The binder covers a mostly helical surface of the Clostridium tellurite resistance protein TerB, where acidic side chains lie among hydrophobic ones and neighbouring loops expose their backbone. It is a nanobody (VHH), and all three of its CDR loops meet this surface. The structures and binding effects described here are computed predictions, and none has been measured.

Target sequence: MFLKELNKEQGLAFINLVTEFALADENIKKEEEDLIRTYMKELDLEEEELGNLSYEESIKTIKNSSEKVKNIVYFELVRIGLVDEDYDIEEVDFLEKISKDLNISRAKKIQVANCFYNFSEKDGEAKLEEMAKDIIG

Starting binder: EVQLVESGGGLVQPGGSLTLSCAASGFYFSRAYMAWYRQAPGKKRELVAGVLSGGGANYMDSVKGRFTISRDNAKNSVYLQMNSLRAEDTAVYYCAARVILRESHTYWGQGTLVTVSS

Each candidate in this ranked series carries one mutation and is compared with the parent, the best design up to that point. Residues are numbered sequentially along each chain, without an antibody numbering scheme.

## Candidate 1: I100H

With I100H in CDR3, the binder is predicted to bind worse. The parent's Ile100 rests against target Thr19, Ile28 and Glu33. The histidine variant cannot be placed reliably on the target, so its contacts are unknown, but a polar ring may be a poor substitute for an aliphatic side chain in this partly hydrophobic spot.

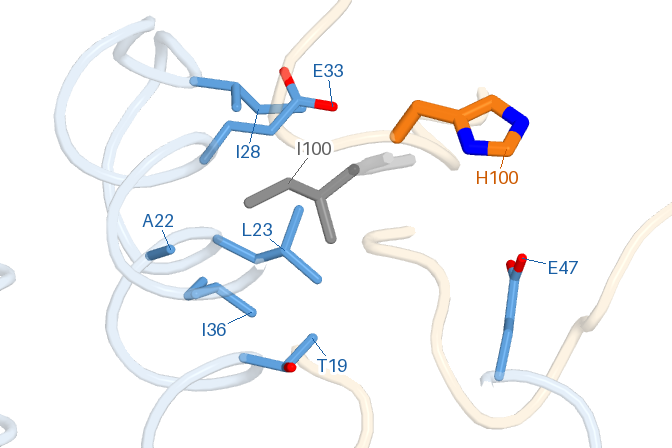
I100H laid onto the parent's pose, with the old side chain in gray, the new one in orange and target residues, including Thr19, Ile28 and Glu33, in blue. Each close-up shows one of several predicted models, with close polar atoms joined by dashes; the discussion ignores those that don't recur across predictions.

## Candidate 2: I100V

Predicted affinity also falls with I100V. Valine keeps isoleucine's branched, nonpolar character but is one carbon smaller. There is no dependable model of this complex, so it is only an inference that the extra carbon is needed to fill the space among target Thr19, Ile28 and Glu33.

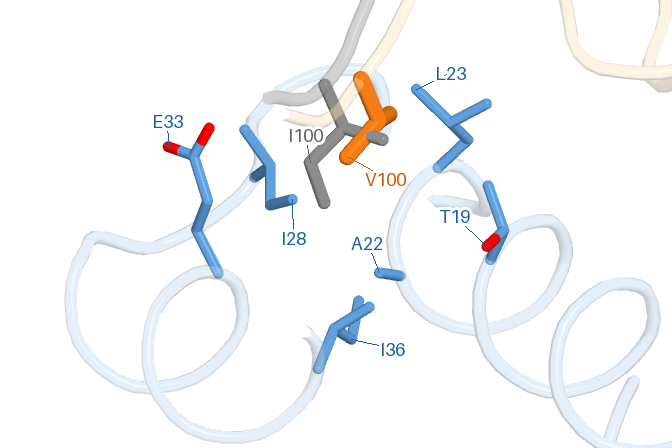
I100V among target Thr19, Leu23, Ile28 and Glu33.

## Candidate 3: S30T

S30T, in CDR1, leaves predicted affinity about the same, and the parent stays. Binder Ser30 hydrogen-bonds to target Asn52 and the backbone of Gly51. Threonine still lies against Asn52 but makes neither bond, and binder Ser53 loses its bond to target Glu20. The contacts do not explain why these losses cost so little.

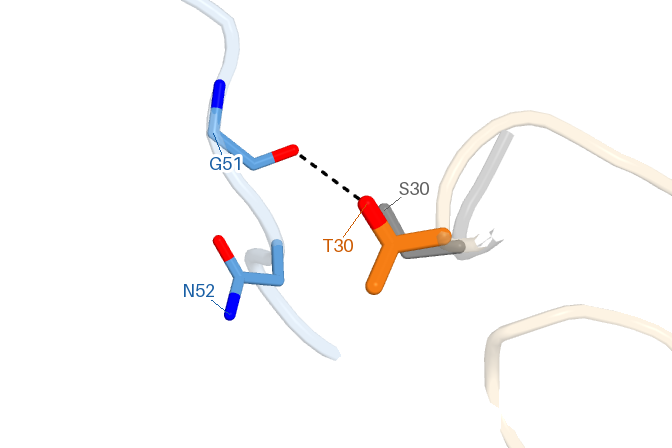
S30T beside target Gly51 and Asn52.

## Candidate 4: G54S

The CDR2 mutation G54S outperforms the parent in silico and is carried forward. Glycine can bond to target Glu20 only through its backbone. Serine keeps that bond, adds its hydroxyl as a partner for the carboxylate, and touches target Tyr55 and Lys97. In CDR1, binder Tyr28 and Ser30 also gain contacts with target Asn52, so the benefit may be spread over both loops.

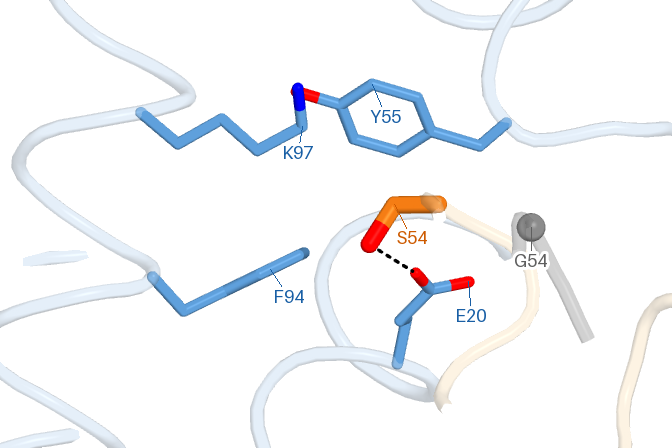
G54S with target Glu20, Tyr55, Phe94 and Lys97.

## Candidate 5: Y28N

The Y28N variant is expected to be a weaker binder. In CDR1, Tyr28 lies over target Gly51 and Asn52, and asparagine exchanges that packing for hydrogen bonds to the Gly51 backbone and to Asn52. Nearby, binder Ser30 loses backbone-mediated bonds with target Asn52 and Leu53. The new polar contacts apparently do not make up for the missing ring and the disturbed neighbour.

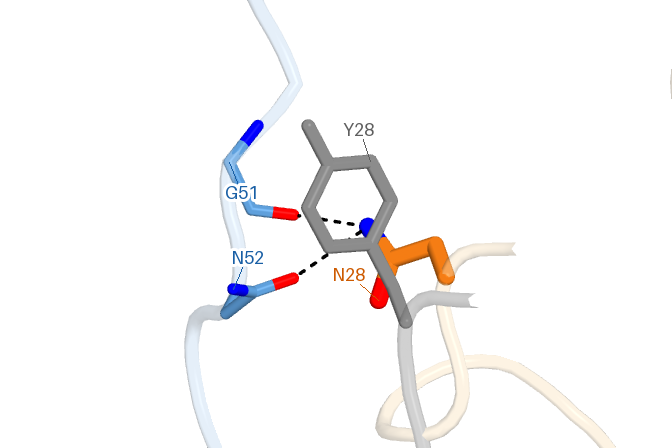
Y28N next to target Gly51 and Asn52.

## Candidate 6: R31K

Predicted affinity falls sharply with R31K. The parent's Arg31, in CDR1, leans on target Leu50, while the lysine variant yields no trustworthy binding geometry. Both residues are positive, so charge alone seems insufficient, even on an acidic target. Arginine's longer reach or flat guanidinium group may be what matters.

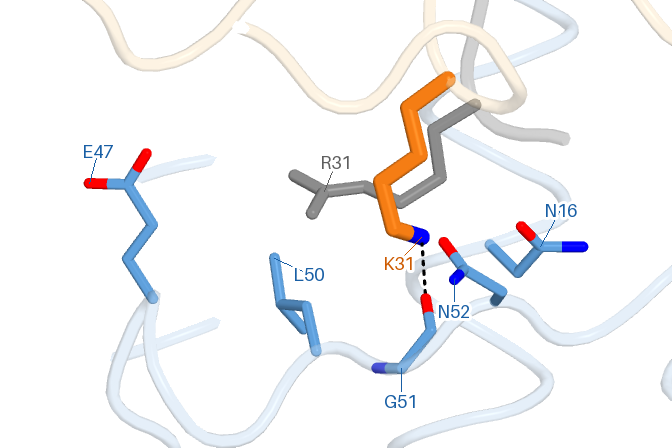
R31K with target Asn16, Glu47, Leu50, Gly51 and Asn52.

## Candidate 7: S30N

S30N is predicted to bind far better, and this candidate becomes the parent. Like serine, asparagine sits against target Asn52 and makes backbone-mediated hydrogen bonds with it. It gives up serine's bonds to the Asn52 side chain and the Leu53 backbone, but extends its packing to target Ser54. Binder Arg98 also loses its bond to the backbone of target Asp25. The longer amide may fit this loop more closely, though the contacts alone do not account for so large a gain.

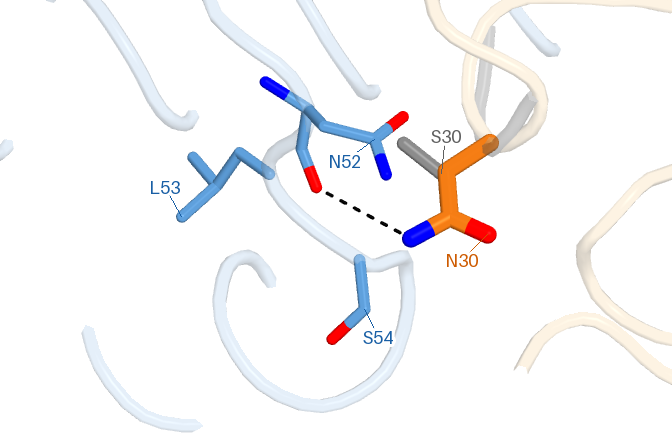
S30N along target Asn52, Leu53 and Ser54.

## Candidate 8: L52T

L52T, in CDR2, underperforms by a wide margin in silico. Binder Leu52 spans target Glu20, Leu23, Ala24 and Phe94, whereas threonine reaches only Ala24. A shorter, more polar side chain probably leaves much of this largely hydrophobic patch uncovered.

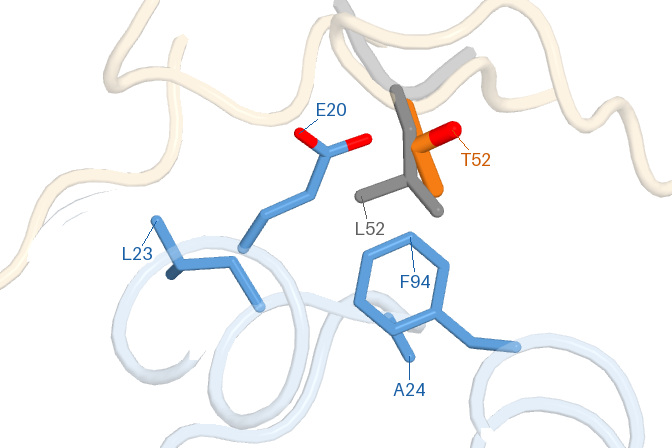
L52T facing target Glu20, Leu23, Ala24 and Phe94.

## Candidate 9: S54V

With S54V, the nanobody is expected to be a much weaker binder. Its Ser54 bonds to target Glu20 through both backbone and hydroxyl, and touches Tyr55. Valine contacts target Tyr55, Phe94 and Lys97 but loses the bonds to Glu20, and binder Leu52 comes away from Glu20 and Phe94. The added nonpolar contact seems a poor trade for a well-paired carboxylate, and the branched side chain may also crowd the loop.

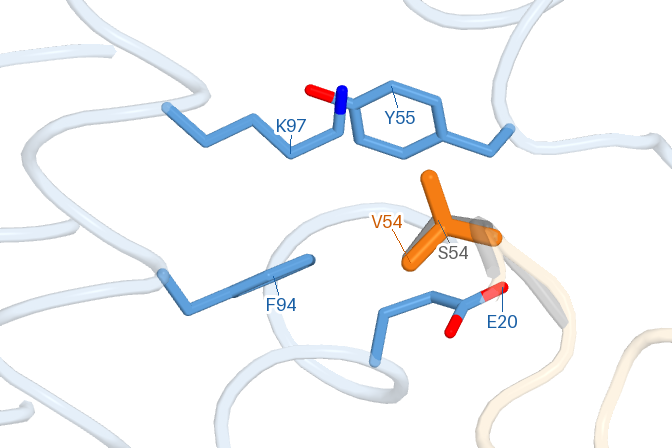
S54V amid target Glu20, Tyr55, Phe94 and Lys97.

## Candidate 10: I100Y

I100Y is predicted to bind far worse. In this parent, Ile100 contacts target Thr19 and Ile28, and tyrosine reaches Leu23 and Ile36 as well. Binder Arg98 meanwhile stops packing against target Glu26 and bonds to Asn27. Despite its wider reach, the ring may be too bulky or bury its hydroxyl unfavourably. Together with histidine and valine, it suggests a site selective for isoleucine's size and shape.

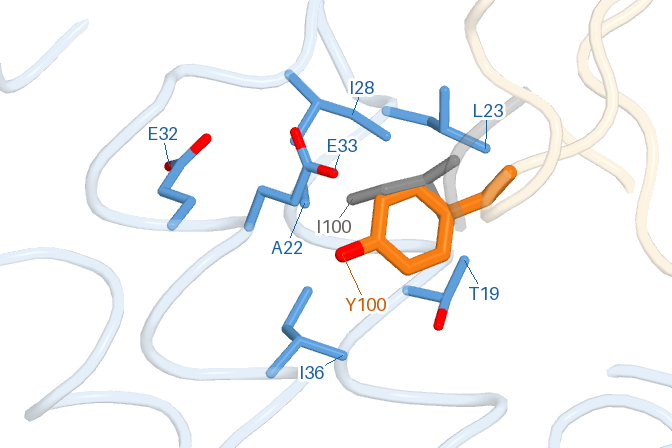
I100Y among target Thr19, Leu23, Ile28 and Ile36.

## Candidate 11: L52F

With L52F, predicted affinity falls steeply. Phenylalanine retains leucine's contacts with target Glu20, Leu23 and Ala24 but misses Phe94, and binder Leu47 loses touch with target Glu26. Hydrophobicity alone does not appear to be enough. Both threonine and phenylalanine lose Phe94, which suggests that leucine's shape lets it bridge the whole patch.

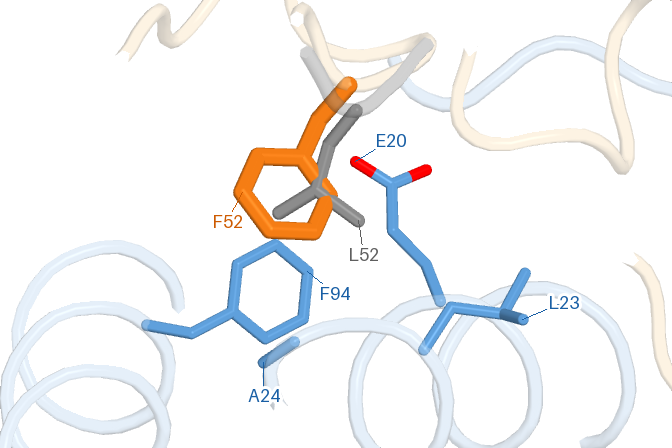
L52F with target Glu20, Leu23, Ala24 and Phe94.

## Candidate 12: N58H

N58H performs about as well as the parent in silico and is not kept. Asn58, in CDR2, only grazes target Glu90, while histidine hydrogen-bonds to it. Binder Arg98 also regains its bond to the backbone of target Asp25. A bond at the rim of an interface may add little because water already satisfies both partners.

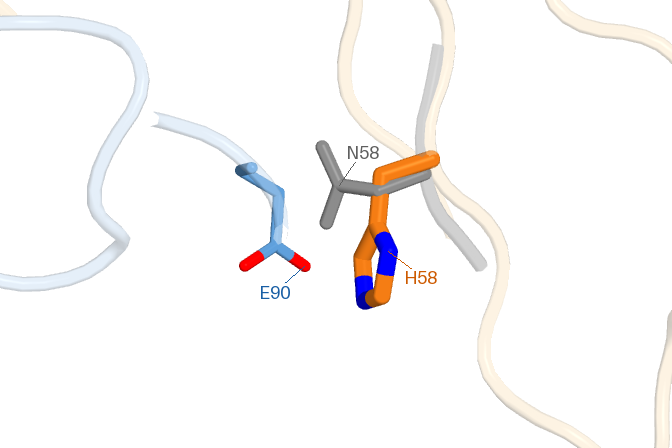
N58H opposite target Glu90.

## Candidate 13: Y28N

Y28N, now made in the parent carrying Asn30, is again predicted to bind worse. Tyrosine covers target Gly51 and Asn52, whereas asparagine bonds to the Gly51 backbone and packs only against Asn52. Binder Phe29 and Asn30 lose their backbone bonds to Asn52, although Asn30 picks up target Leu53 and binder Arg31 picks up target Thr19. In both backgrounds, the ring seems to help hold neighbouring CDR1 residues against the target loop.

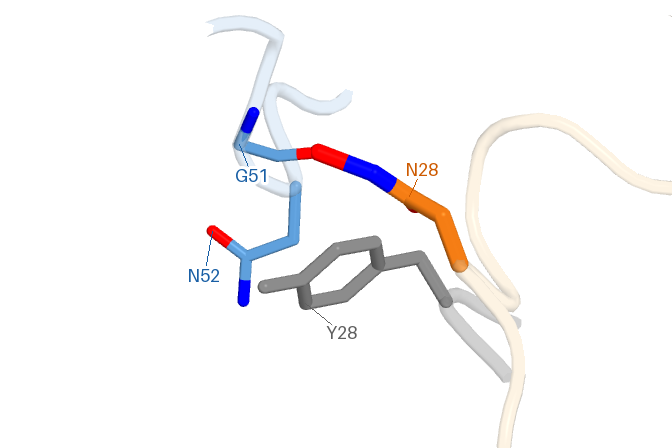
Y28N with target Gly51 and Asn52.

## Candidate 14: Y33P

Y33P, in CDR1, is expected to give a far weaker binder. The parent's Tyr33 rests on target Leu23, and no reliable placement emerges for the variant. Proline removes the aromatic ring, lacks a backbone NH and restricts the chain's conformation, so lost packing, local distortion or both could be responsible.

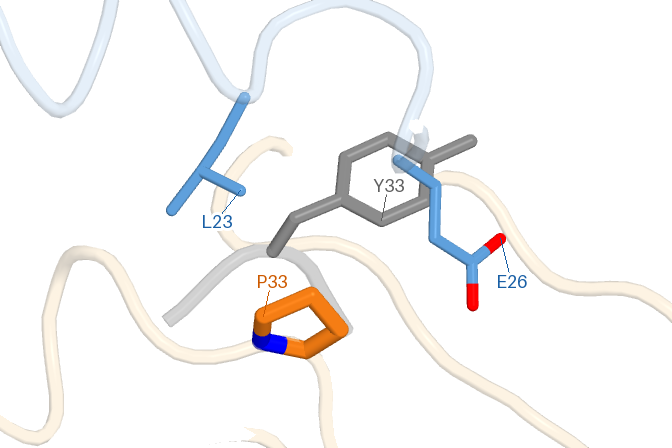
Y33P near target Leu23 and Glu26.

## Candidate 15: G56M

Predicted affinity rises with G56M, which joins the parent. Gly56, in CDR2, has no consistent contact with the target, but methionine reaches target Asp93, Phe94 and Lys97. Its flexible, nonpolar chain plausibly settles against the phenyl ring and the carbon portions of the charged residues. Elsewhere, binder Arg98 recovers its bond to the backbone of target Asp25, and binder Leu47 leaves target Glu26.

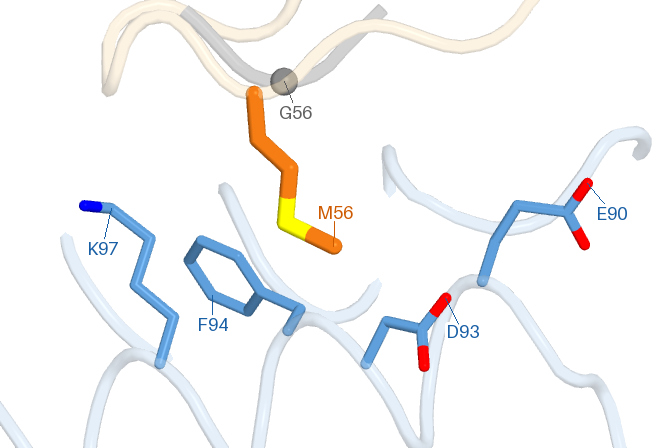
G56M alongside target Glu90, Asp93, Phe94 and Lys97.

## Candidate 16: F29L

F29L underperforms the parent in silico. The backbone of Phe29, in CDR1, bonds to target Asn52, while leucine makes no lasting contact and the binder shifts on the target. Binder Asn30 leaves Asn52 and bonds to target Asn16 and the Leu53 backbone, and binder Arg31 bonds to the backbone of target Gly51. The phenyl ring probably acts indirectly, by supporting the shape of CDR1.

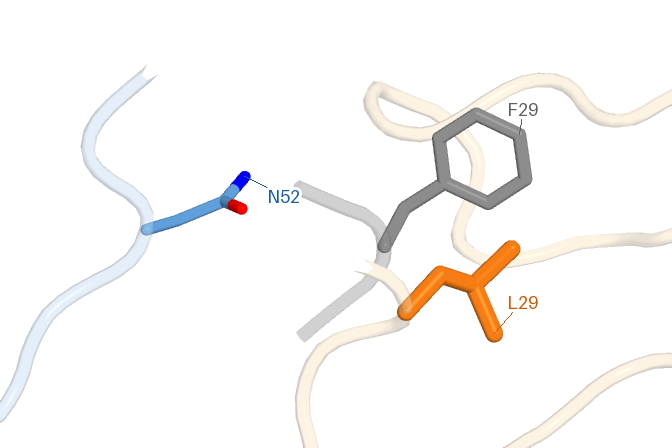
F29L beside target Asn52.

## Candidate 17: V99T

V99T, in CDR3, is predicted to bind about as well as the parent and is not carried forward. Valine and threonine alike only brush target Leu23 and Ile28, which may be why added polarity is tolerated. Binder Arg31 gains contacts with target Asn16 and Gly51, and binder Ser54 with target Lys97, while binder Leu101 loses its backbone bond to target Glu33.

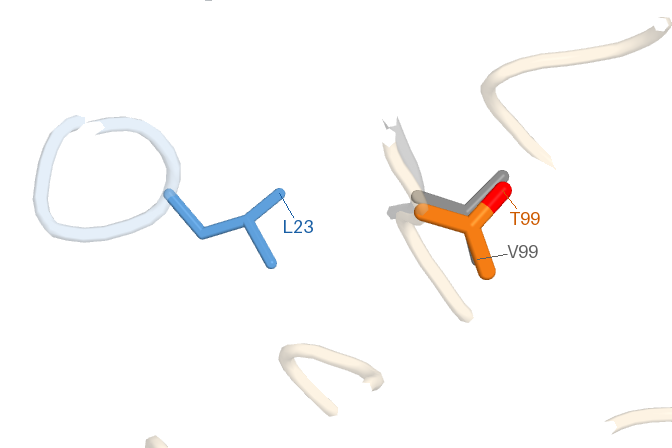
V99T near target Leu23.

## Candidate 18: V99L

Predicted affinity is essentially unchanged by V99L, so the parent stands. Leucine, like valine, makes only glancing contact with target Leu23 and Ile28, and a bond gained between binder Ser53 and target Glu20 brings no clear benefit. The side chain at position 99 appears to contribute little to the interface.

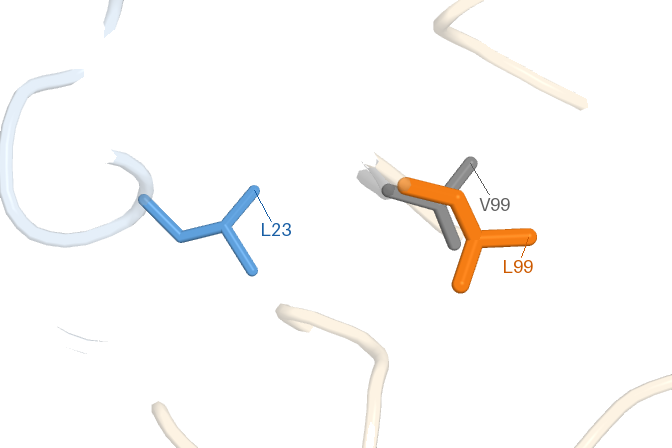
V99L with target Leu23.

## The resulting design

The best design is candidate 15, S30N/G54S/G56M, which is predicted to bind far better than the starting nanobody and has a confidently modelled interface.

Final binder: EVQLVESGGGLVQPGGSLTLSCAASGFYFNRAYMAWYRQAPGKKRELVAGVLSSGMANYMDSVKGRFTISRDNAKNSVYLQMNSLRAEDTAVYYCAARVILRESHTYWGQGTLVTVSS

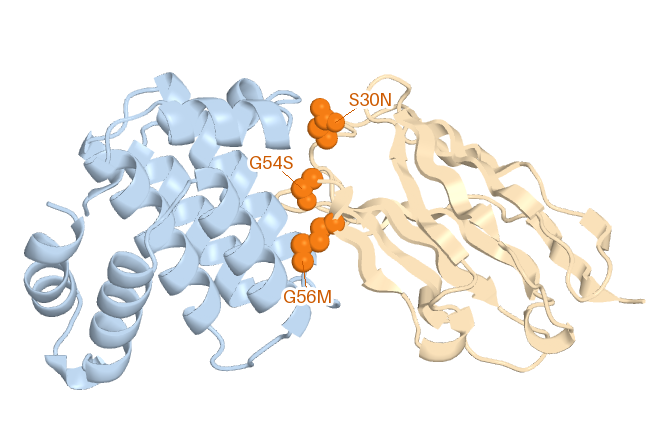
The whole complex, with the target in pale blue, the binder in pale orange and the S30N/G54S/G56M side chains as orange spheres.

## What TerB wants from a binder

In CDR1, the predictions favor a loop that follows the target from Leu50 to Ser54 and hydrogen-bonds with Asn52. Asparagine is the best of the residues tried at binder position 30. It is supported by aromatic residues at 28 and 29 and arginine at 31, with tyrosine at 33 covering target Leu23.

In CDR2, they favor leucine at 52 to bridge target Leu23, Ala24 and Phe94, a small hydrogen-bond donor at 54 for target Glu20, and methionine at 56 to reach the helix bearing target Asp93, Phe94 and Lys97. In CDR3, they favor isoleucine at 100 against target Thr19 and Ile28. Binder Arg98 bonds to the backbone of target Asp25 and Glu26, and binder Leu101 and His105 bond to target Glu33, though no candidate varies these positions. Positions 58 and 99 accept the mutations tried without gain.

The predictions disfavor resizing the side chains at 52 and 100, valine at 54, proline at 33, lysine at 31, and removing the rings at 28 or 29. On this surface, a close match of shape and hydrogen-bonding groups appears to matter more than touching additional target residues.